# Design review: a minibinder for a Bacillales helix-hairpin-helix protein

The starting design was a helical minibinder of 75 residues, modelled with its first three helices against a helix-hairpin-helix domain-containing protein from Bacillales.

Target: MAIFQSVSSIGPKVAGWMIDLGYYSLDEVKNESGSDLINRLELMYGYWMDPCVEDSLRCIVHHANHEGNIKRWHDFSLERKKYRKQFGYPSTRPKLAWTEVYANADILKPR

Starting design: GMTRDEEMLDDAQHMLENMDEDDDIKGVMLNMAMDTDNEEIREVLKEGLRAAMKGDPKEAFEKALKEVEEVLKNQ

In silico complex, binder last:
């Protein structure tokens, strides 16, 4: 958990997603792509997430391959937009938005 | 250095400045609410997300970010 959180713009939730995908160190994601990681994550949970989640995953992969070259997730937004404009999303992408899943969850209810 | 919540706010402000039709404001607010350890910031983002679901997401996001900035300024 803490190793992934040393990546800029990456909090406990994103780090937890990496664990759920089966990654426990930066070295393990070295040969992955952010687009593949988000596709797999969305299929695992059954909902699609905001594009900035993909940007964060791309940022993690970058840091796994470029120790000391500090980037933020927004540095990957143009690359992601270009990729998705050219290749789109897989036909298997869940149609349910994660904000709809969490609309009635305790995290969203007033206190 | 910036704290994690300060980085989160800065990243969100960059997103807002550069957003287009492919961006999902509601998703970003949910992500931020789930990633912060600051309960006051989480509650602001939860209120903002609920407002975004009922009205104008961009307007709700801008308001929520100003409130987050105030929380951070008063720490």

Binder helix 1 lay along the target's R72, W73 and H74. Helix 2 ran from target R80 and K81, past W98 and Y102, to G11 and K13, while helix 3 met the target's C-terminal tail.

All structures were computed, and each effect came from comparing predicted interfaces, with nothing measured. Each design was built on and judged against the best so far, called the reference. Residues belong to the binder unless assigned to the target.

## L30S+K46E

L30 in helix 2 rested against target W98, T99 and Y102, and K46 in helix 3 hydrogen-bonded to the target backbone at I107 and K109. With L30S+K46E, the binder's predicted hold was essentially unchanged, and the starting design remained the reference. S30 still met both aromatic rings, while E46 only grazed the tail. New contacts, including a hydrogen bond from D24 to target W98, may have offset the losses.

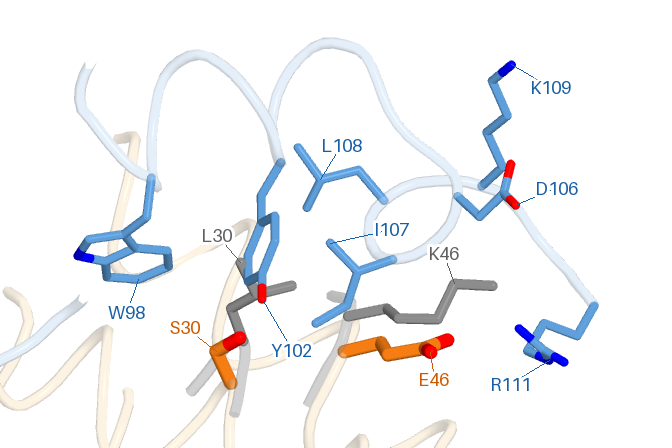
L30S+K46E, with old side chains gray, new ones orange and target residues, including W98, Y102, I107 and K109, blue. In every panel, a dashed line is a polar contact in that particular model; the text goes by what most predictions agree on, which may be fewer bonds.

## M19T+E21D

M19 and E21, in the loop after helix 1, had no lasting target contact. Taken as a pair, the changes appeared to favor predicted binding strongly, and this design became the reference. D21 formed a salt bridge with target K81, which T19 brushed. The shorter acid may have placed its charge better, though neither change was tested alone.

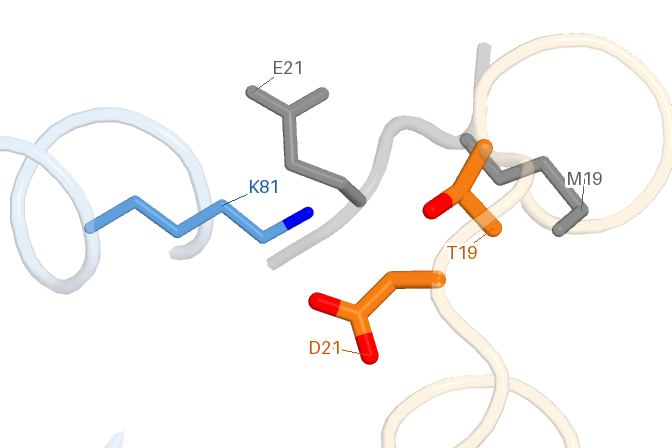
M19T+E21D beside target K81, with the old binder laid onto the new pose.

## D35S

D35 in helix 2 sat against target G11 and P12 and hydrogen-bonded to the backbone of target K13. D35S left a much weaker predicted binder and was dropped. The complex could not be modelled with confidence. Serine probably lacked the reach and charge to replace a carboxylate at the start of a target helix, where backbone amides are exposed.

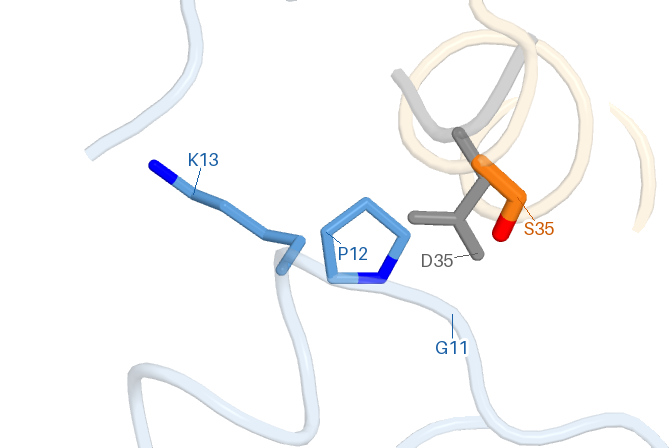
D35S with target G11, P12 and K13.

## T3S+E17K+M34L+E62K

Of these four residues, only M34 in helix 2 consistently touched the target, at K13, Y102 and I107. I'd call the set a predicted winner for binding, and all four were carried forward. L34 kept target K13 and Y102, and the other three stayed out of contact. The contacts did not explain the gain.

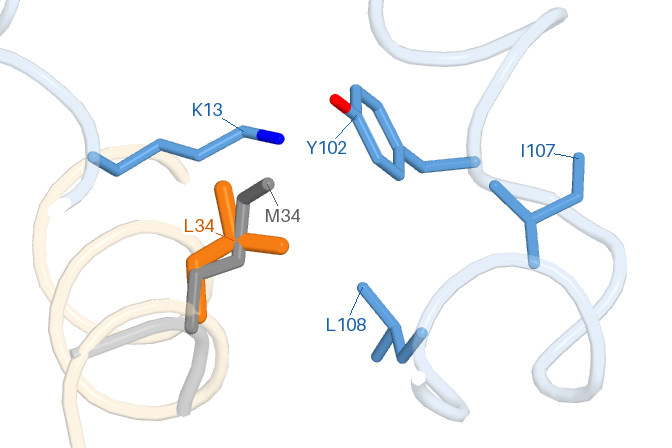
M34L among target K13, Y102, I107 and L108.

## D11F+R50Y

D11 in helix 1 made a salt bridge with target R72 and a hydrogen bond to target H74; R50 in helix 3 had no regular partner. With D11F+R50Y, the modelled hold loosened sharply, and the reference stood. F11 lay against target R72, W73 and H74 without either polar bond, and Y50 skimmed target Y102 and A103. Losing those bonds was the likelier cause.

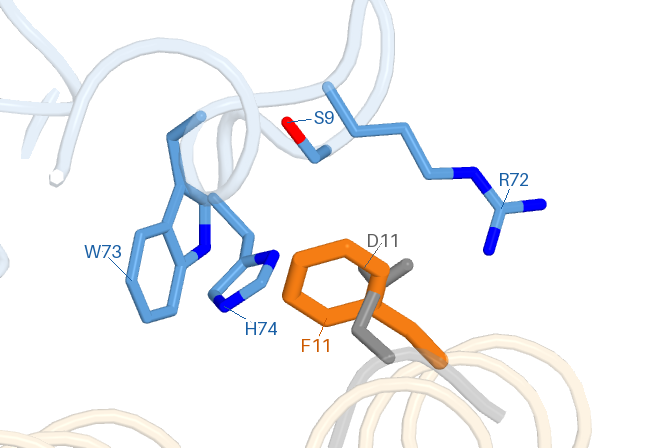
D11F with target S9, R72, W73 and H74.

## D23F+G27Y

In helix 2, D23 leaned on target P51, and G27 lightly touched target D50, C52 and W98. Taken together, the changes appeared to disfavor predicted binding heavily and were discarded. No reliable pose emerged. A tyrosine may not have fitted where glycine lay so near the target, although removing the acid at 23 could also have mattered.

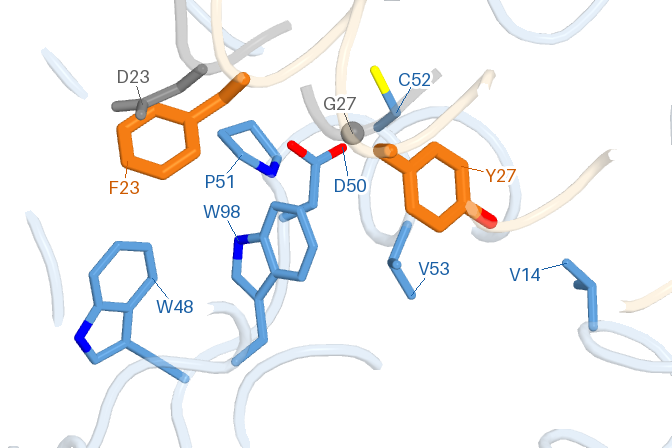
D23F+G27Y near target D50, P51, C52 and W98.

## R4N

R4, early in helix 1, lay against target P12. R4N left a weaker binder in the prediction and was not kept. N4 made only glancing contact with target G11 and P12, suggesting that arginine's long side chain had supplied useful packing.

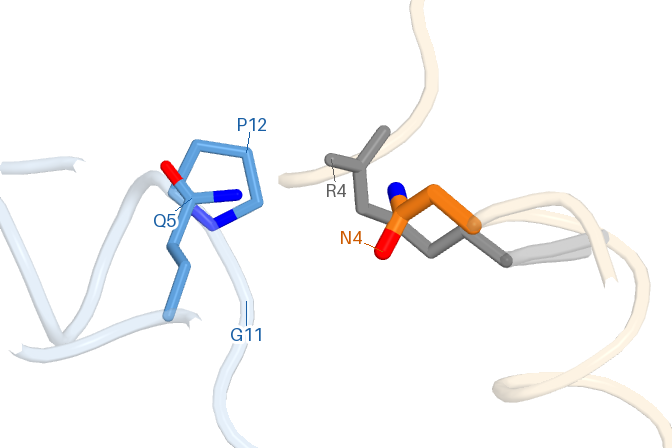
R4N with target Q5, G11 and P12.

## E7Q+D35S

E7 in helix 1 grazed target R72, while D35 held the target's G11 to K13 segment. I'd call E7Q+D35S a heavy loser for predicted binding, and it was dropped. Q7 still grazed target R72, but S35 lost the backbone hydrogen bond, the pose shifted and D11 parted from target H74. Given its result alone, D35S was probably enough to explain the loss.

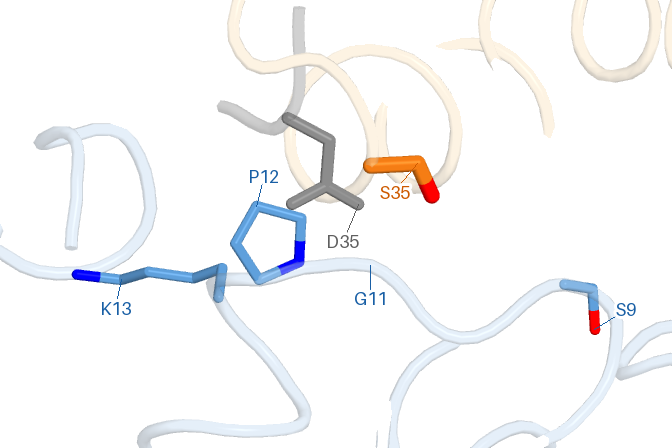
D35S with target S9, G11, P12 and K13.

## D22P

D22, at the start of helix 2, had no persistent target contact. With D22P, the computed hold tightened, giving a new reference. P22 did not engage the target either, and D21 lost some packing against target K81. Proline often suits a helix's first turn, so it may have steadied the local backbone.

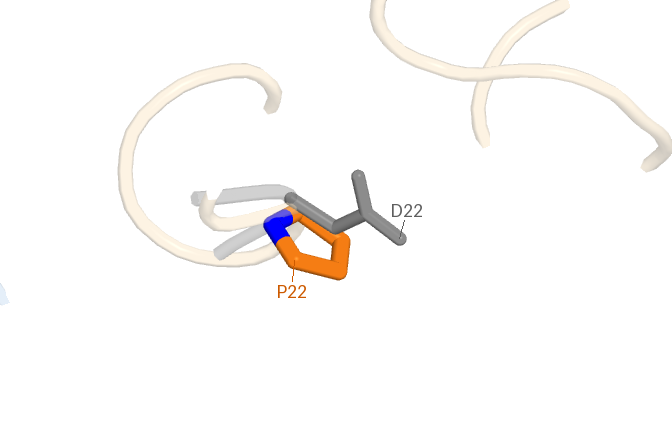
D22P, with no target residue close enough to draw.

## L34E+K46Y

L34 touched target K13, and K46 touched target L108. Taken jointly, the changes appeared to disfavor binding in the model, and neither was retained. E34 gained a salt bridge with target K13, and Y46 settled against target I107. The bridge may not have repaid placing a charge near hydrophobic side chains, but K46Y could have shared the blame.

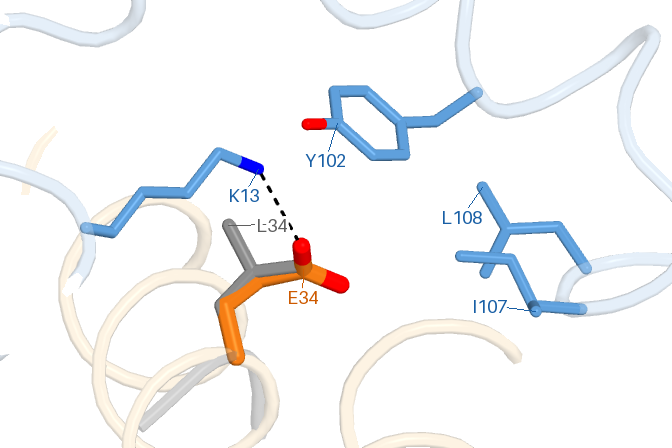
L34E among target K13, Y102, I107 and L108.

## M15L

M15 in helix 1 nestled against target W73 and H74. M15L left a binder expected to be weaker, so methionine stayed. L15 only just reached target W73. The shorter, branched leucine presumably could not follow the two rings as flexible methionine had.

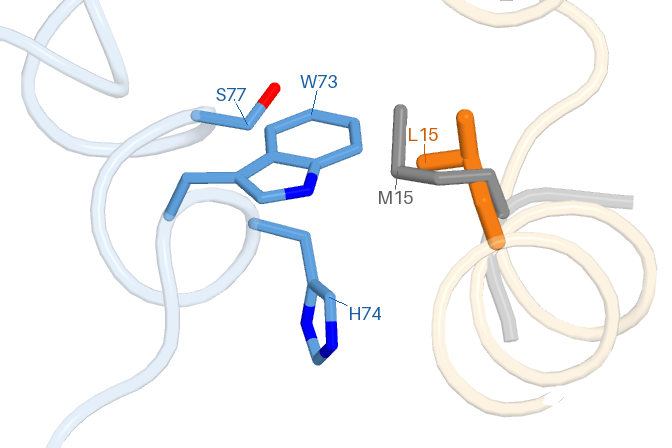
M15L with target W73, H74 and S77.

## T36A+L45A

Neither T36, in the loop after helix 2, nor L45 in helix 3 steadily touched the target. I'd call the pair a predicted loser for binding, and it was set aside. The alanines also stayed clear, but amid other rearrangements R4 left target P12 and N31 lost its hydrogen bond to target D50. Trimming these side chains may have disturbed the binder's own packing.

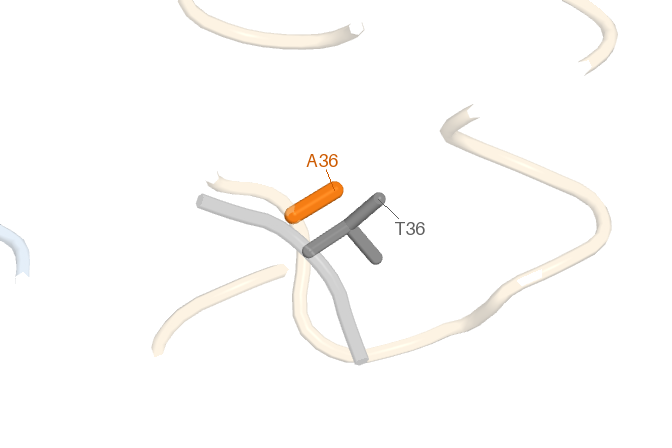
T36A, with no target residue near enough to show.

## D23E+F61M

D23 rested on target P51, while F61 in helix 4 had no stable target contact. With D23E+F61M, the predicted hold stayed about the same, as did the reference itself, which took neither change. E23 kept target P51 and added a hydrogen bond to target W98, while M61 remained out of contact. The extra bond brought no evident net benefit.

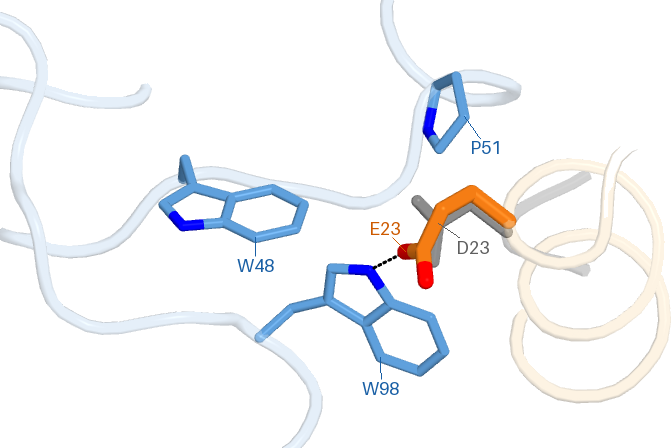
D23E with target W48, P51 and W98.

## M15F+D23L

M15 contacted target W73 and H74, and D23 contacted target P51. Taken together, the changes appeared to disfavor modelled binding greatly and were rejected. Both new residues kept those partners, and L23 added target W98, but D11 lost its hold on target H74. Phenylalanine may have crowded D11, or the charge at 23 may have been missed.

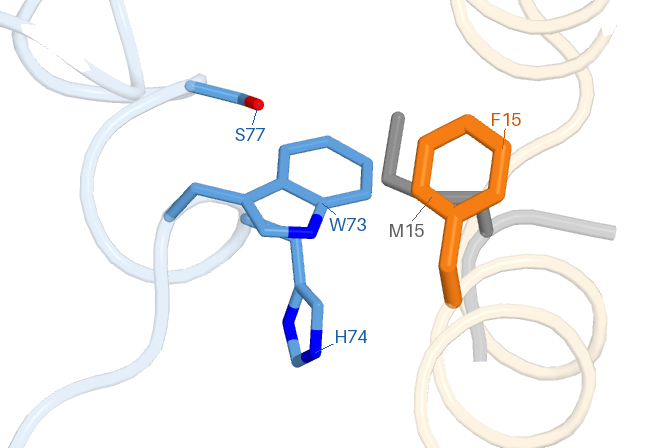
M15F with target W73, H74 and S77.

## I25L+E59A

I25 in helix 2 and E59 in helix 4 made no sustained target contact. I25L+E59A left a stronger predicted binder, which became the reference. Neither new residue engaged the target, so the contacts offered no explanation; an adjustment within the fold was possible.

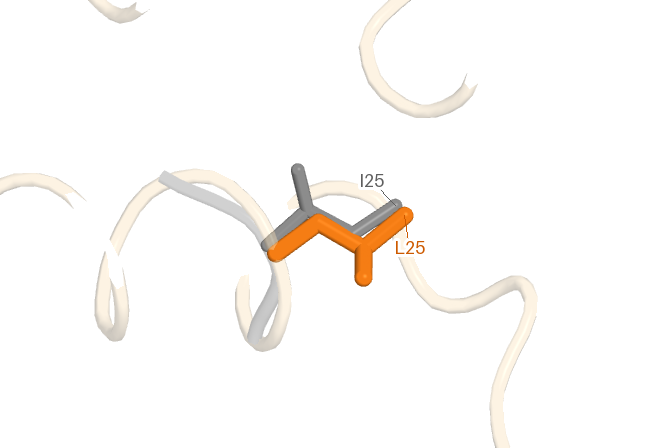
I25L, with no target residue within drawing distance.

## D11S

D11 lay against target R72, W73 and H74, with a salt bridge to the first and a hydrogen bond to the last. I'd call D11S a loser for computed binding, and aspartate stayed. S11 still touched both rings but made neither bond, and target R72 paired with D10 instead of E7. Together with the phenylalanine design, this suggested that the carboxylate mattered.

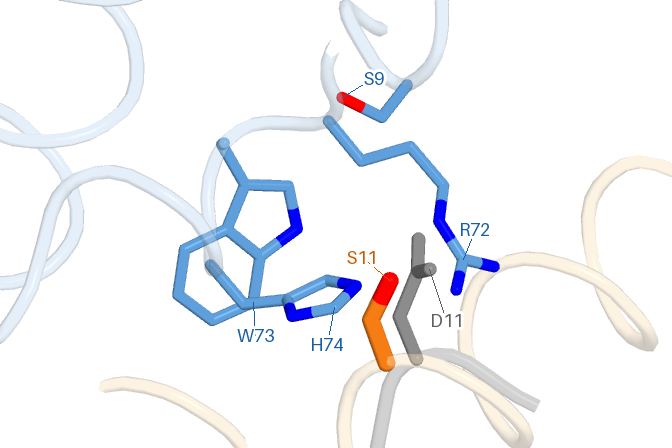
D11S with target S9, R72, W73 and H74.

## L34M

L34 sat among target K13, Y102 and I107. With the reversion L34M, the expected hold was about unchanged, and leucine was retained. M34 met target K13 and Y102. Either hydrophobic residue seemed adequate, which cast doubt on M34L as the source of the earlier four-change gain.

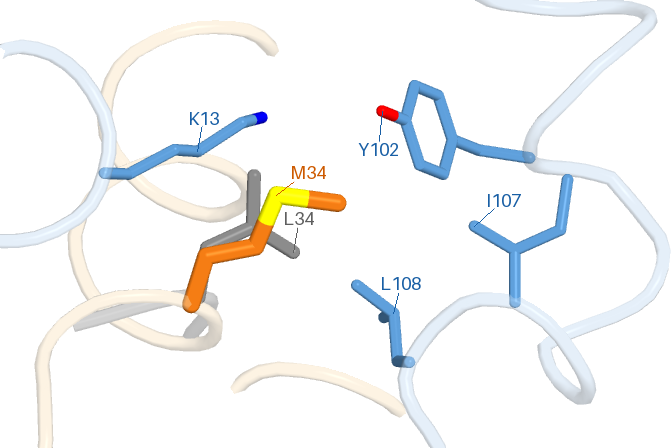
L34M among target K13, Y102, I107 and L108.

## K26E+L30A

In helix 2, K26 lay on target W98, and L30 on target W98 and Y102. Taken as a pair, the changes appeared to disfavor predicted binding severely and were dropped. E26 and A30 kept the same partners, leaving the loss unexplained by contacts. Because serine had been tolerated at 30, the charge reversal was the likelier culprit, perhaps through repulsion from target D50, but it was never isolated.

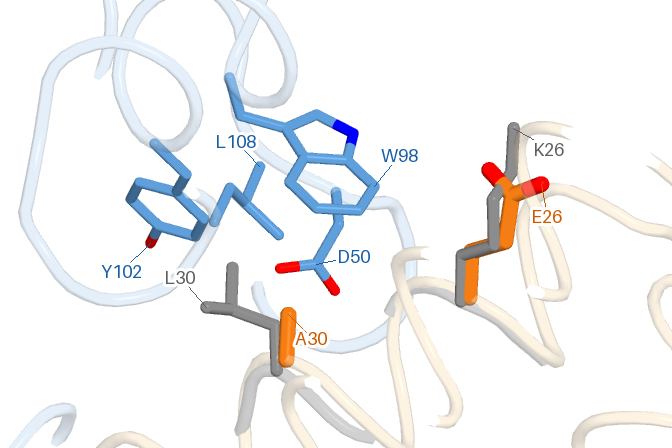
K26E+L30A with target D50, W98, Y102 and L108.

## D24W+L34G

D24 in helix 2 formed salt bridges with target R80 and K81, and L34 touched target K13, Y102 and I107. D24W+L34G left a far weaker predicted binder and was not adopted. Its placement on the target was uncertain. Tryptophan could not form those bridges, and glycine removed a packing side chain and may have loosened the helix; either could have been responsible.

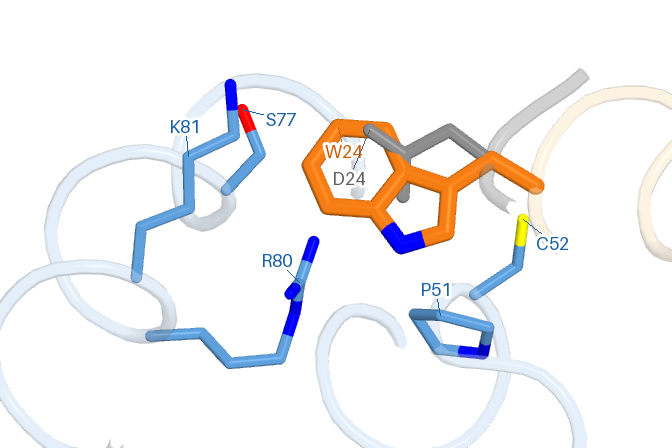
D24W near target P51, C52, S77, R80 and K81.

## The final design

The best design carried T3S+E17K+M19T+E21D+D22P+I25L+M34L+E59A+E62K. Its interface was modelled confidently, and its predicted binding was far better than the starting design's.

Final design: GMSRDEEMLDDAQHMLKNTDDPDDLKGVMLNMALDTDNEEIREVLKEGLRAAMKGDPKAAFKKALKEVEEVLKNQ

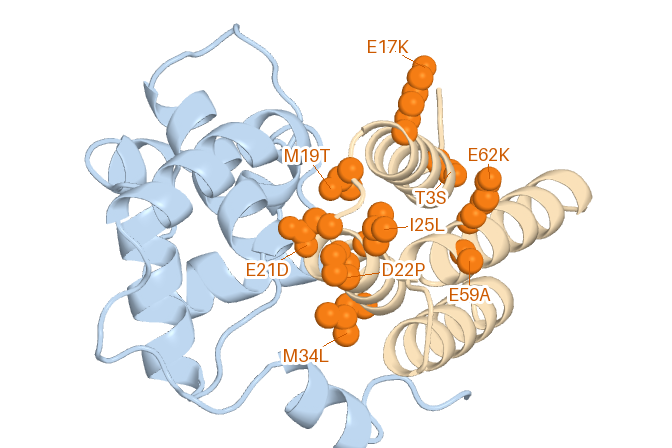
The final complex, with the target pale blue, the binder pale orange and side chains that differ from the start as orange spheres.

## What this target wants

The predictions favored acids facing the target's basic residues: E7 and D11 at target R72, D21 at target K81, and D24 at target R80 and K81. Single changes gave the clearest support to D11, which also bonded to target H74, and to D35 against the backbone of target K13.

For packing, they favored a long R4 on target P12, a flexible M15 on target W73 and H74, and leucine or methionine at 34 beside target K13 and Y102. Paired changes supported, less firmly, an acid at 23, lysine at 26 and glycine at 27. Gains also came without direct contact, from P22 and from I25L+E59A.

The predictions argued against shrinking D11 or D35 to serine, and designs that replaced interface acids with bulky hydrophobic residues all fared much worse. An added salt bridge or hydrogen bond did not by itself signal better predicted binding.